Engineer: The target is Photosynthesis system II assembly factor Ycf48/Hcf136-like domain-containing protein, from Poribacteria bacterium.

Target sequence: MRSREGETWHALTDTDGCPLLMDQIATDGSTFYGVCASGVYQVDNRTNTWKQIAPEIPYTVTSLAVDRNTLYVGTKHNGIFRFQRNN

Starting antibody Fv, numbered sequentially along each chain: VH: QVQLQQPGAELVKPGASVKLSCKASGYTFTDKVMNWVKQRPGQGLEWIGNVLPGNGQTNYNEKFKNKATLTVDTSSSTAYMQLSSLTSDDSAFYYCVRGLTRKRTYWGQGTLVTVSA VL: EIVMTQAAPSVPVTPGESVSISCRSSKSLLDSNGITYLNWFLQRPGQSPQLLIYRASNRASGVPDRFSGSGSETAFTLRTSRVEAEDVGVYYCMQYDEGPETFGSGTKLELK

A model of the two together, with the target as the first chain:
């Protein structure tokens, strides 16, 4: 996912400046969440970067959903992983 | 540098339990899944299960679901596996492994569990 | 559960030979995304296993280019050219397409 900064779009990166491409993206209305092979991430709007908020998922991810304080990550064969968001 | 430190050996009696430790260093412990693998001496490898350190969620090989319990202590960056109701079939090397299904994999040196009367 | 078969329990070699090790799965390991969920590990005598090849054909970091992996779906081959003494050990394939993760029984590469 890319953020808009003025009239230009920039690829979002991790905190080391490496581009991250998400397999699934979701929103809670105020920010974006993504999941890829290396973990579960949230956009840091101040820096326009992906900040890791949950560990890697050891299985093939098929879905990502957000419900209030809980992130749900669905997998092909291994059910759903749930992560609580800290305040 | 990533390291996984395991004790070298545990000698236990049949019917007892043992709790094996795997102390991780050189990375953010809560970012990566920890796997456990069994290897009987001179034999092949069996996946036991894994644990997600951030929330403690586990996934077990059904073969080990009533034998092994995987936990973590994030304050000490340590993963644990408790083996219960030990029998001679449990005598083996037990490895903790980070990144078993990834392009970079790190294995502990293994703990040899010997179940002897 | 997906069964992994390594038909040869051992392969005797002379240093400098090329050798291939086979692995078969009971089910296709190829995903609709074109990813093949197969890794190869080497366990040298007295050591923990180490990753050689991930996703069937990619060498892990630090692995010499004399090692290569090939195959698709259910049939896989690990090849090492110009075998060296440090290549002695047991080679395991492992699938991770569908849990539980399962290993082949291993193929021991040993000097004649």
């Amino acid at each position: 996912m890319r953020s808009r900064e003025g009239e230009t779009w920039h690829a979002l990166t991790d905190t080391d400046g490496c581009p991250l491409l998400m397999d699934q993206i979701a929103t809670d209305g105020s920010t974006f969440y993504g999941v890829c092979a290396s973990g579960v991430y949230q956009v840091d709007n101040r820096t326009n970067t992906w900040k890791q908020i949950a560990p890697e998922i050891p299985y093939t991810v098929t879905s990502l959903a957000v419900d209030r304080n809980t992130l749900y990550v669905g997998t092909k064969h291994n059910g759903i992983f749930r992560f609580q968001r800290n305040n | 540098q990533v390291q996984l430190q395991q004790p070298g050996a545990e000698l236990v009696k049949p019917g007892a339990s043992v709790k094996l430790s795997c102390k991780a260093s050189g990375y953010t412990f809560t970012d990566k899944v920890m796997n456990w693998v069994k290897q009987r001496p001179g034999q092949g490898l069996e996946w036991i299960g894994n644990v997600l350190p951030g929330n403690g969620q586990t996934n077990y090989n059904e073969k080990f679901k009533n034998k092994a319990t995987l936990t973590v202590d994030t304050s000490s960056s340590t993963a644990y596996m408790q083996l219960s109701s030990l029998t001679s079939d449990d005598s083996a090397f037990y490895y903790c492994v980070r990144g078993l299904t990834r392009k970079r994999t790190y294995w502990g040196q293994g703990t040899l569990v010997t179940v002897s009367a | 559960e997906i069964v992994m078969t390594q038909a040869a329990p051992s392969v005797p070699v002379t240093p400098g030979e090329s050798v291939s090790i086979s692995c078969r799965s009971s089910k296709s390991l190829l995903d609709s995304n074109g990813i093949t969920y197969l890794n190869w590990f080497l366990q040298r005598p007295g050591q923990s296993p180490q990753l050689l090849i991930y996703r069937a054909s990619n060498r892990a970091s630090g692995v010499p280019d004399r090692f290569s992996g090939s195959g698709s779906e259910t049939a896989f081959t690990l090849r090492t050219s110009r075998v060296e003494a440090e290549d002695v050990g047991v080679y395991y394939c492992m699938q991770y397409d569908e849990g539980p993760e399962t290993f082949g029984s291993g193929t021991k590469l040993e000097l004649k």

Analyst: All structures and binding effects here are predicted, and none is measured.

Engineer: What happens with heavy R102->K / light N33->K?

Analyst: This variant is expected to be a stronger binder and becomes the running best. In CDR-H3, heavy R102 forms a salt bridge with target E56 and hydrogen-bonds to the target's A37 backbone. Lysine keeps that hydrogen bond, adds another to the target's I57 backbone and simply rests against E56. Its compact charged tip may suit these backbone carbonyls. Light 33 has no consistent contact before or after, but neither mutation can be credited separately.

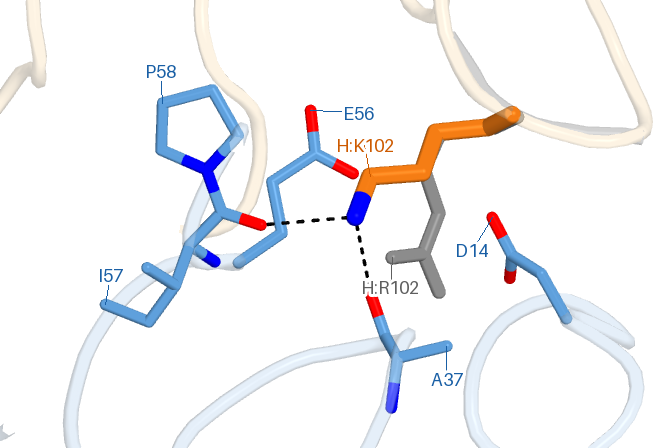
Heavy R102->K near target A37, E56 and I57, with the old binder overlaid on the new pose, the old side chain gray, the new one orange and target residues blue. These views use one predicted model apiece and draw its polar contacts as dashes; the text goes by what most predictions agree on, which may be fewer bonds.

Engineer: And heavy L52->M, in CDR-H2?

Analyst: It is expected to be a weaker binder, so leucine stays. Heavy L52 lies against a hydrophobic patch of target P55, P58, F81 and F83, of which methionine retains only P58. The hydrogen bond from light Y37 to target T60 also goes. Branched leucine may fit this surface better than a flexible, unbranched chain.

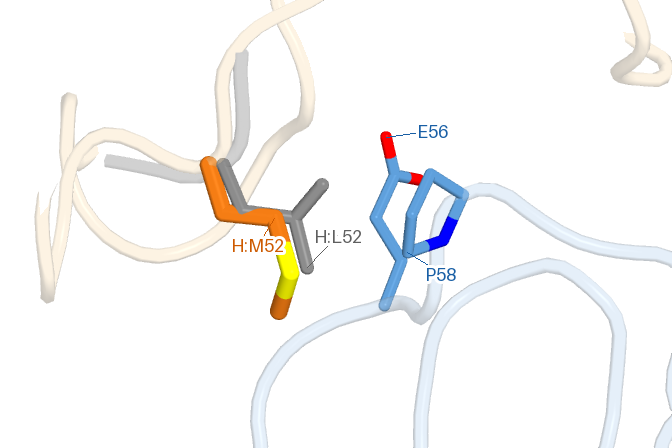
Heavy L52->M beside target E56 and P58, with the old binder overlaid on the new pose.

Engineer: What about combining them as heavy D31->R / L52->M?

Analyst: The pair is also expected to be a weaker binder and is dropped. In CDR-H1, arginine at heavy 31 keeps the contact with target Q52 and the backbone hydrogen bond to target E56. Methionine now reaches target P55, F81 and F83 but misses P58, and heavy K102 loses its bond to target A37. Methionine again covers the patch incompletely, though arginine's share is unclear.

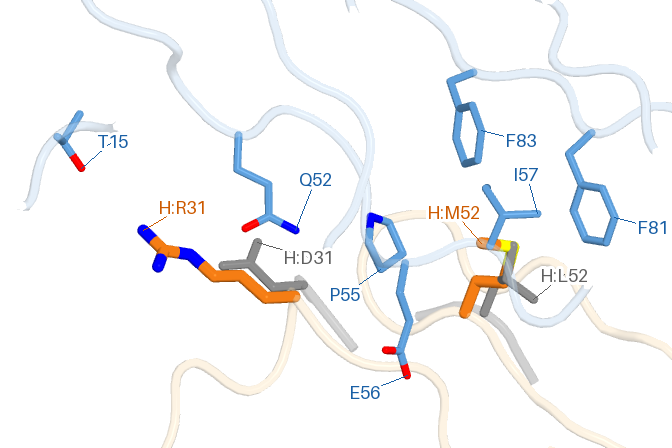
Heavy D31->R / L52->M among target Q52, P55, E56, F81 and F83.

Engineer: How does light Y54->I / R55->Y / E98->D fare?

Analyst: We get what is expected to be a stronger binder, and all three mutations enter the running best. Light 54 in the framework and light 55 in CDR-L2 make no lasting target contact either way. In CDR-L3, the shorter acid at light 98 still touches target H77, while heavy Q57 loses target F81. These contacts do not explain the gain.

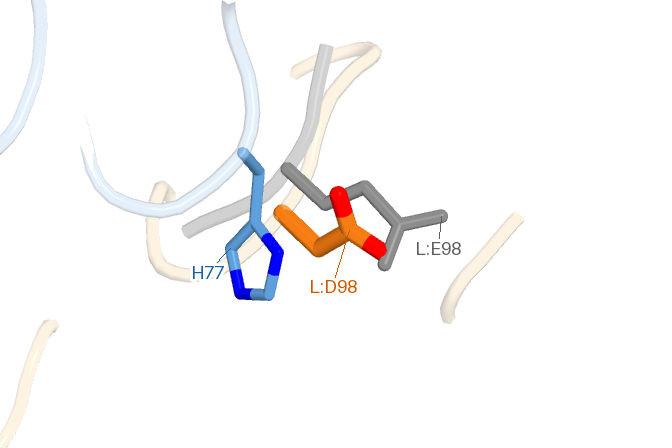
Light E98->D next to target H77.

Engineer: What does heavy K32->R do?

Analyst: With arginine, the variant is expected to be a stronger binder, making it the running best. The CDR-H1 lysine hydrogen-bonds to target T15, pairs with D16 and touches E56. Arginine keeps the T15 and D16 interactions, adds a salt bridge to target D14 and leans on S38 instead of E56. Its broad guanidinium group probably spans this acidic loop better. Heavy K102 also gains a salt bridge to target E56, while losing its bond to I57.

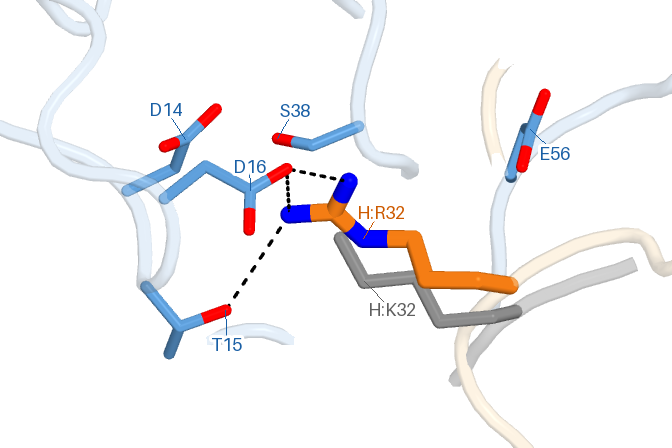
Heavy K32->R with target D14, T15, D16, S38 and E56.

Engineer: What about heavy Y106->T, in CDR-H3?

Analyst: That is expected to be a much weaker binder, and tyrosine stays. Heavy Y106 only grazes target D16, and threonine has no persistent contact. Yet the antibody moves on the target, with heavy R32 losing its bond to target T15 and heavy D31 its backbone bond to target E56. So slight a direct contact hardly explains this; the ring may support the loop's shape.

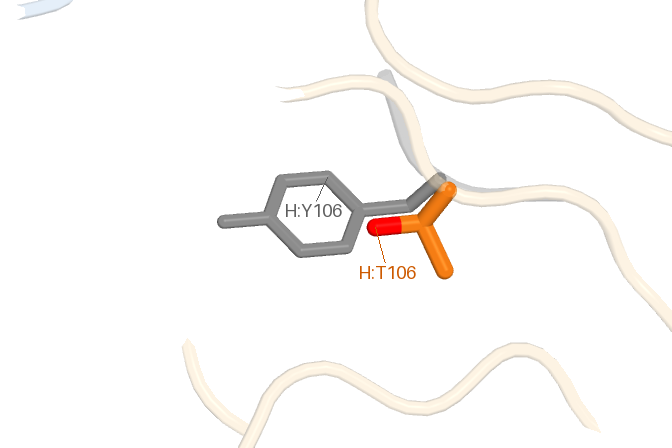
Heavy Y106->T, with the old binder overlaid on the new pose and no target residue close enough to draw.

Engineer: And heavy D31->K / K102->R?

Analyst: Together they give what is expected to be a far weaker binder, so neither is kept. Heavy K31 preserves the aspartate's contacts. Heavy R102 still pairs with target E56, but bonds to the target backbone at I57 instead of A37. The binding position changes, and heavy R32 leaves target D14, T15 and D16 for E56. Losing that loop plausibly matters, but either mutation could cause it.

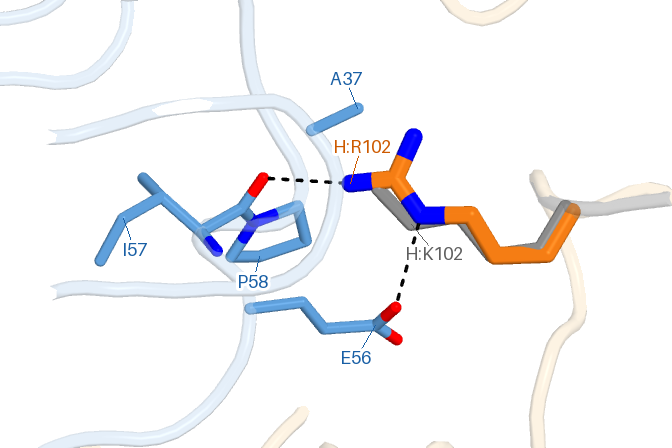
Heavy K102->R near target A37, E56 and I57, with the old binder overlaid on the new pose.

Engineer: What comes of heavy L52->R / K102->P?

Analyst: This variant is expected to be a much weaker binder and is set aside. Its placement is too uncertain to read new contacts. In the running best, heavy L52 touches target P55 and heavy K102 engages target A37 and E56. Arginine would bring charge to a hydrophobic patch, and proline cannot supply lysine's polar bonds, so both are suspects.

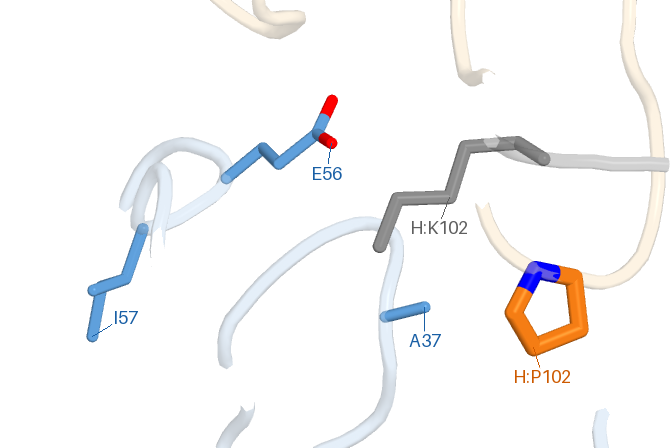
Heavy K102->P with target A37, E56 and I57.

Engineer: How about heavy Y106->G?

Analyst: Glycine is expected to make a far weaker binder, leaving the running best unchanged. The faint contact with target D16 disappears and the antibody repositions. Heavy L52 gains target F81 and F83, but heavy R32 loses its bond to target T15 and heavy K102 its salt bridge to target E56. As with threonine, this suggests a structural role for the tyrosine.

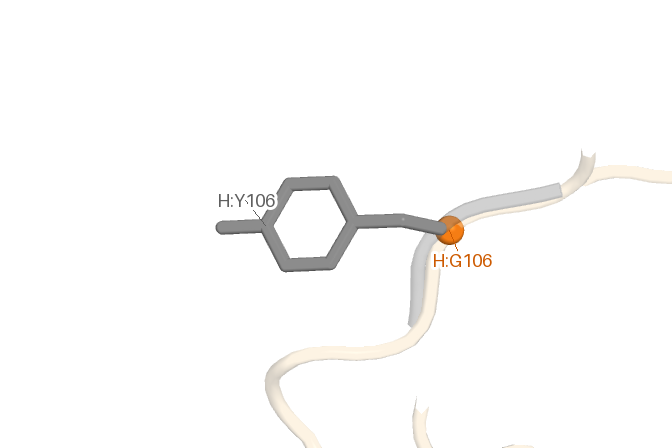
Heavy Y106->G, with the old binder overlaid on the new pose and no target residue near enough to show.

Engineer: And heavy R32->F?

Analyst: It is expected to be a much weaker binder, so arginine remains. No reliable arrangement of the complex emerges. Phenylalanine can replace neither the salt bridges to target D14 and D16 nor the hydrogen bond to T15, which suggests that this loop needs charge and hydrogen-bond donors more than bulk.

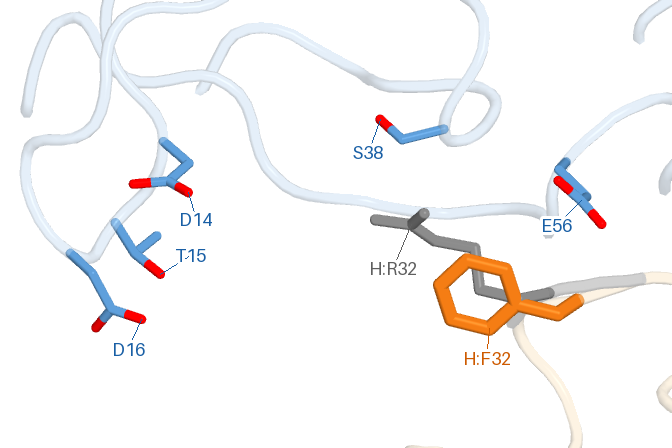
Heavy R32->F with target D14, T15, D16, S38 and E56.

Engineer: What happens with heavy K102->P / light D98->G?

Analyst: The result is expected to be a far weaker binder, and both mutations are dropped. Proline merely brushes target A37 and E56, without lysine's hydrogen bond or salt bridge, and glycine only skims target H77. Heavy R32 also loses its bond to target T15. Contacts thin out at both mutated sites, so the blame cannot be divided.

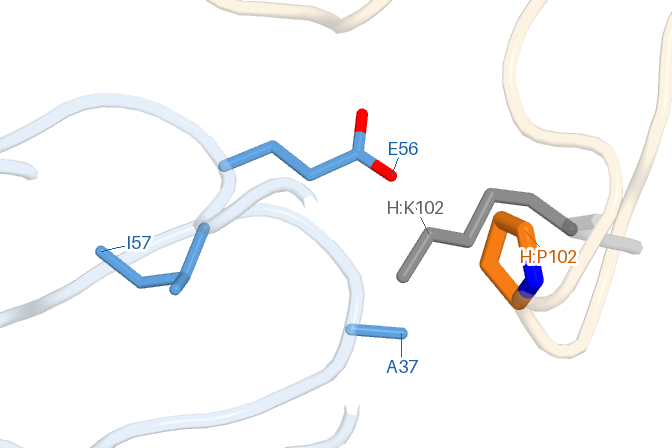
Heavy K102->P beside target A37, E56 and I57.

Engineer: What about heavy L52->Y / light K33->Q?

Analyst: This pair is expected to be a much weaker binder and is not carried forward. The new contacts cannot be determined with confidence. Beforehand, heavy L52 touches target P55, and light K33 in CDR-L1 just reaches target Q24. Tyrosine may fit the hydrophobic patch poorly, but the lost light-chain charge could also contribute.

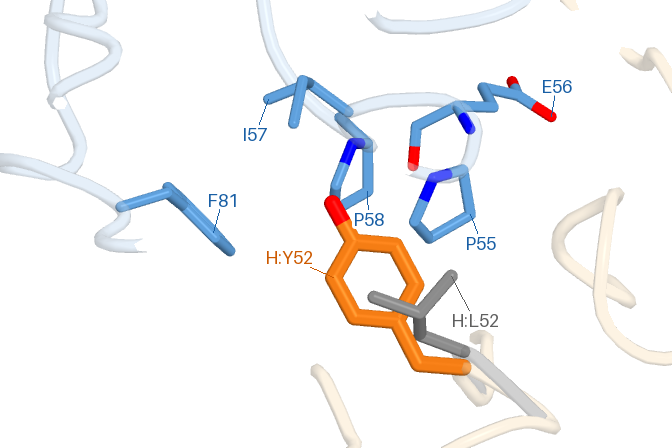
Heavy L52->Y near target P55, P58 and F81, with the variant overlaid on the earlier design's pose.

Engineer: And heavy V33->A / T101->I?

Analyst: This variant is expected to be a stronger binder and takes over as the running best. Alanine at heavy 33 keeps the backbone hydrogen bond to target E56 and the contact with P58, giving up the packing against E56. In CDR-H3, heavy T101 has no regular contact, whereas isoleucine lies against target P58 and Y59. Heavy N50 gains contacts with both, and heavy L52 with target F81, although heavy K102 loses its salt bridge. Better coverage of these rings may explain the gain, but neither mutation is isolated.

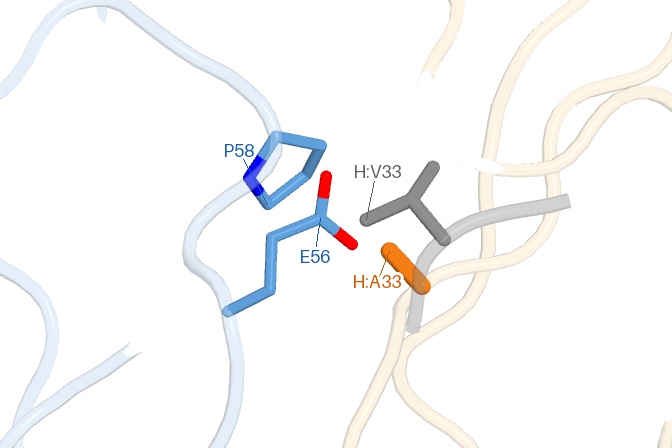
Heavy V33->A next to target E56 and P58.

Engineer: How does heavy R104->P / light Y37->F fare?

Analyst: It is expected to be a far weaker binder, so the running best stands. Heavy R104 in CDR-H3 hydrogen-bonds to the target's D16 backbone and touches D16 and C18; proline keeps only a contact with D16. In CDR-L1, light Y37 rests on target T60 and K76, while phenylalanine meets target A37 in a different binding arrangement. Each mutation removes hydrogen-bonding capacity, and either might unseat the antibody.

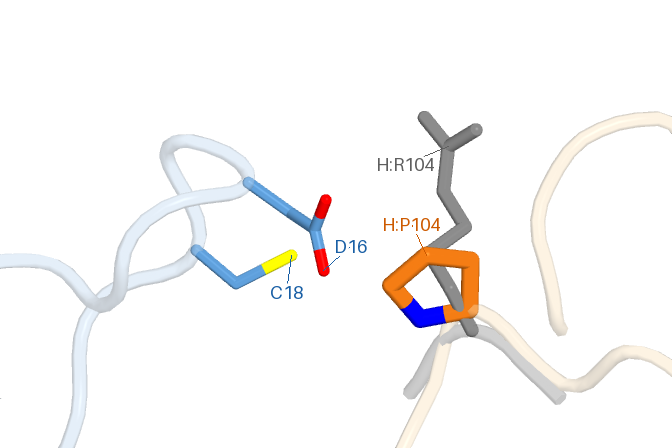
Heavy R104->P near target D16 and C18, with the old binder overlaid on the new pose.

Engineer: What about heavy D31->K / I101->Y?

Analyst: That combination is expected to be a much weaker binder and is discarded. There is no dependable picture of its interface. Heavy D31 ordinarily meets target Q52 and E56, and heavy I101 covers target P58 and Y59. Tyrosine could crowd that space, or the charge reversal could be responsible.

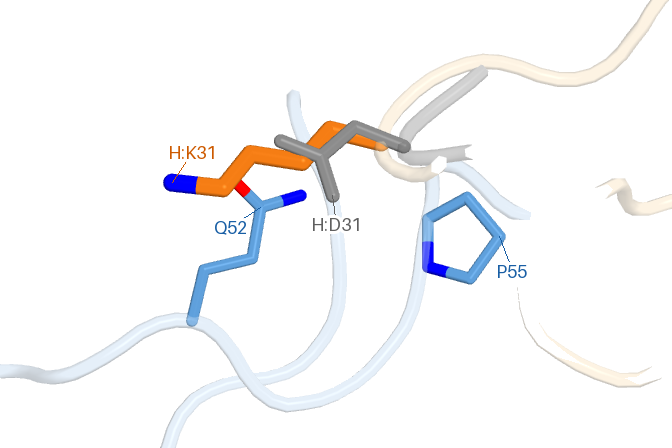
Heavy D31->K beside target Q52 and P55.

Engineer: Which design is best overall?

Analyst: It carries heavy K32->R / V33->A / T101->I / R102->K and light N33->K / Y54->I / R55->Y / E98->D. It is expected to be a far stronger binder than the start, and its interface is predicted with confidence.

Final sequence: VH: QVQLQQPGAELVKPGASVKLSCKASGYTFTDRAMNWVKQRPGQGLEWIGNVLPGNGQTNYNEKFKNKATLTVDTSSSTAYMQLSSLTSDDSAFYYCVRGLIKKRTYWGQGTLVTVSA VL: EIVMTQAAPSVPVTPGESVSISCRSSKSLLDSKGITYLNWFLQRPGQSPQLLIIYASNRASGVPDRFSGSGSETAFTLRTSRVEAEDVGVYYCMQYDDGPETFGSGTKLELK

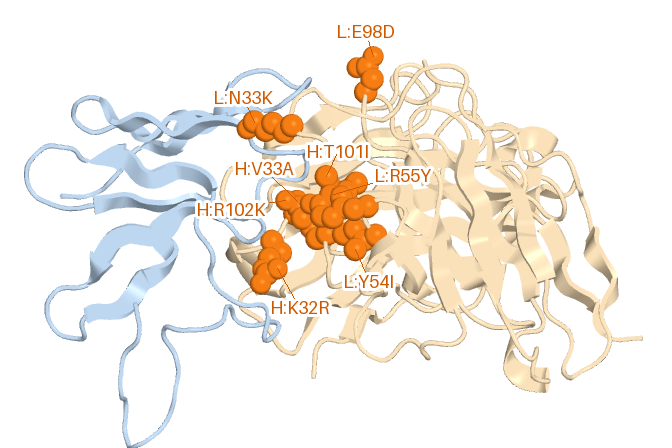
The whole final complex, with the target pale blue, the binder pale orange and side chains that differ from the start as orange spheres.

Engineer: What does this target want from a binder?

Analyst: The predictions favor positive hydrogen-bond donors at the target's acidic D14–D16 loop, especially arginine at heavy 32, with heavy R98 and R104 also engaging D16. They favor lysine at heavy 102, facing target A37, E56 and I57. Over target P58, Y59, F81 and F83, they favor aliphatic side chains: heavy L52, and heavy A33 and I101 as a pair.

The backbones of heavy 31 and 33 hold target E56, and heavy N50 hydrogen-bonds to target Y59. Light Y37, D97 and D98 cover target T60, K76 and H77, with light D97 countering the lysine's charge.

The predictions disfavor phenylalanine at heavy 32, methionine at heavy 52 and small replacements for heavy Y106, despite its modest contact. Proline at heavy 102 or 104, positive charge at heavy 31, arginine or tyrosine at heavy 52 and tyrosine at heavy 101 also look best avoided, though each appears only alongside another mutation.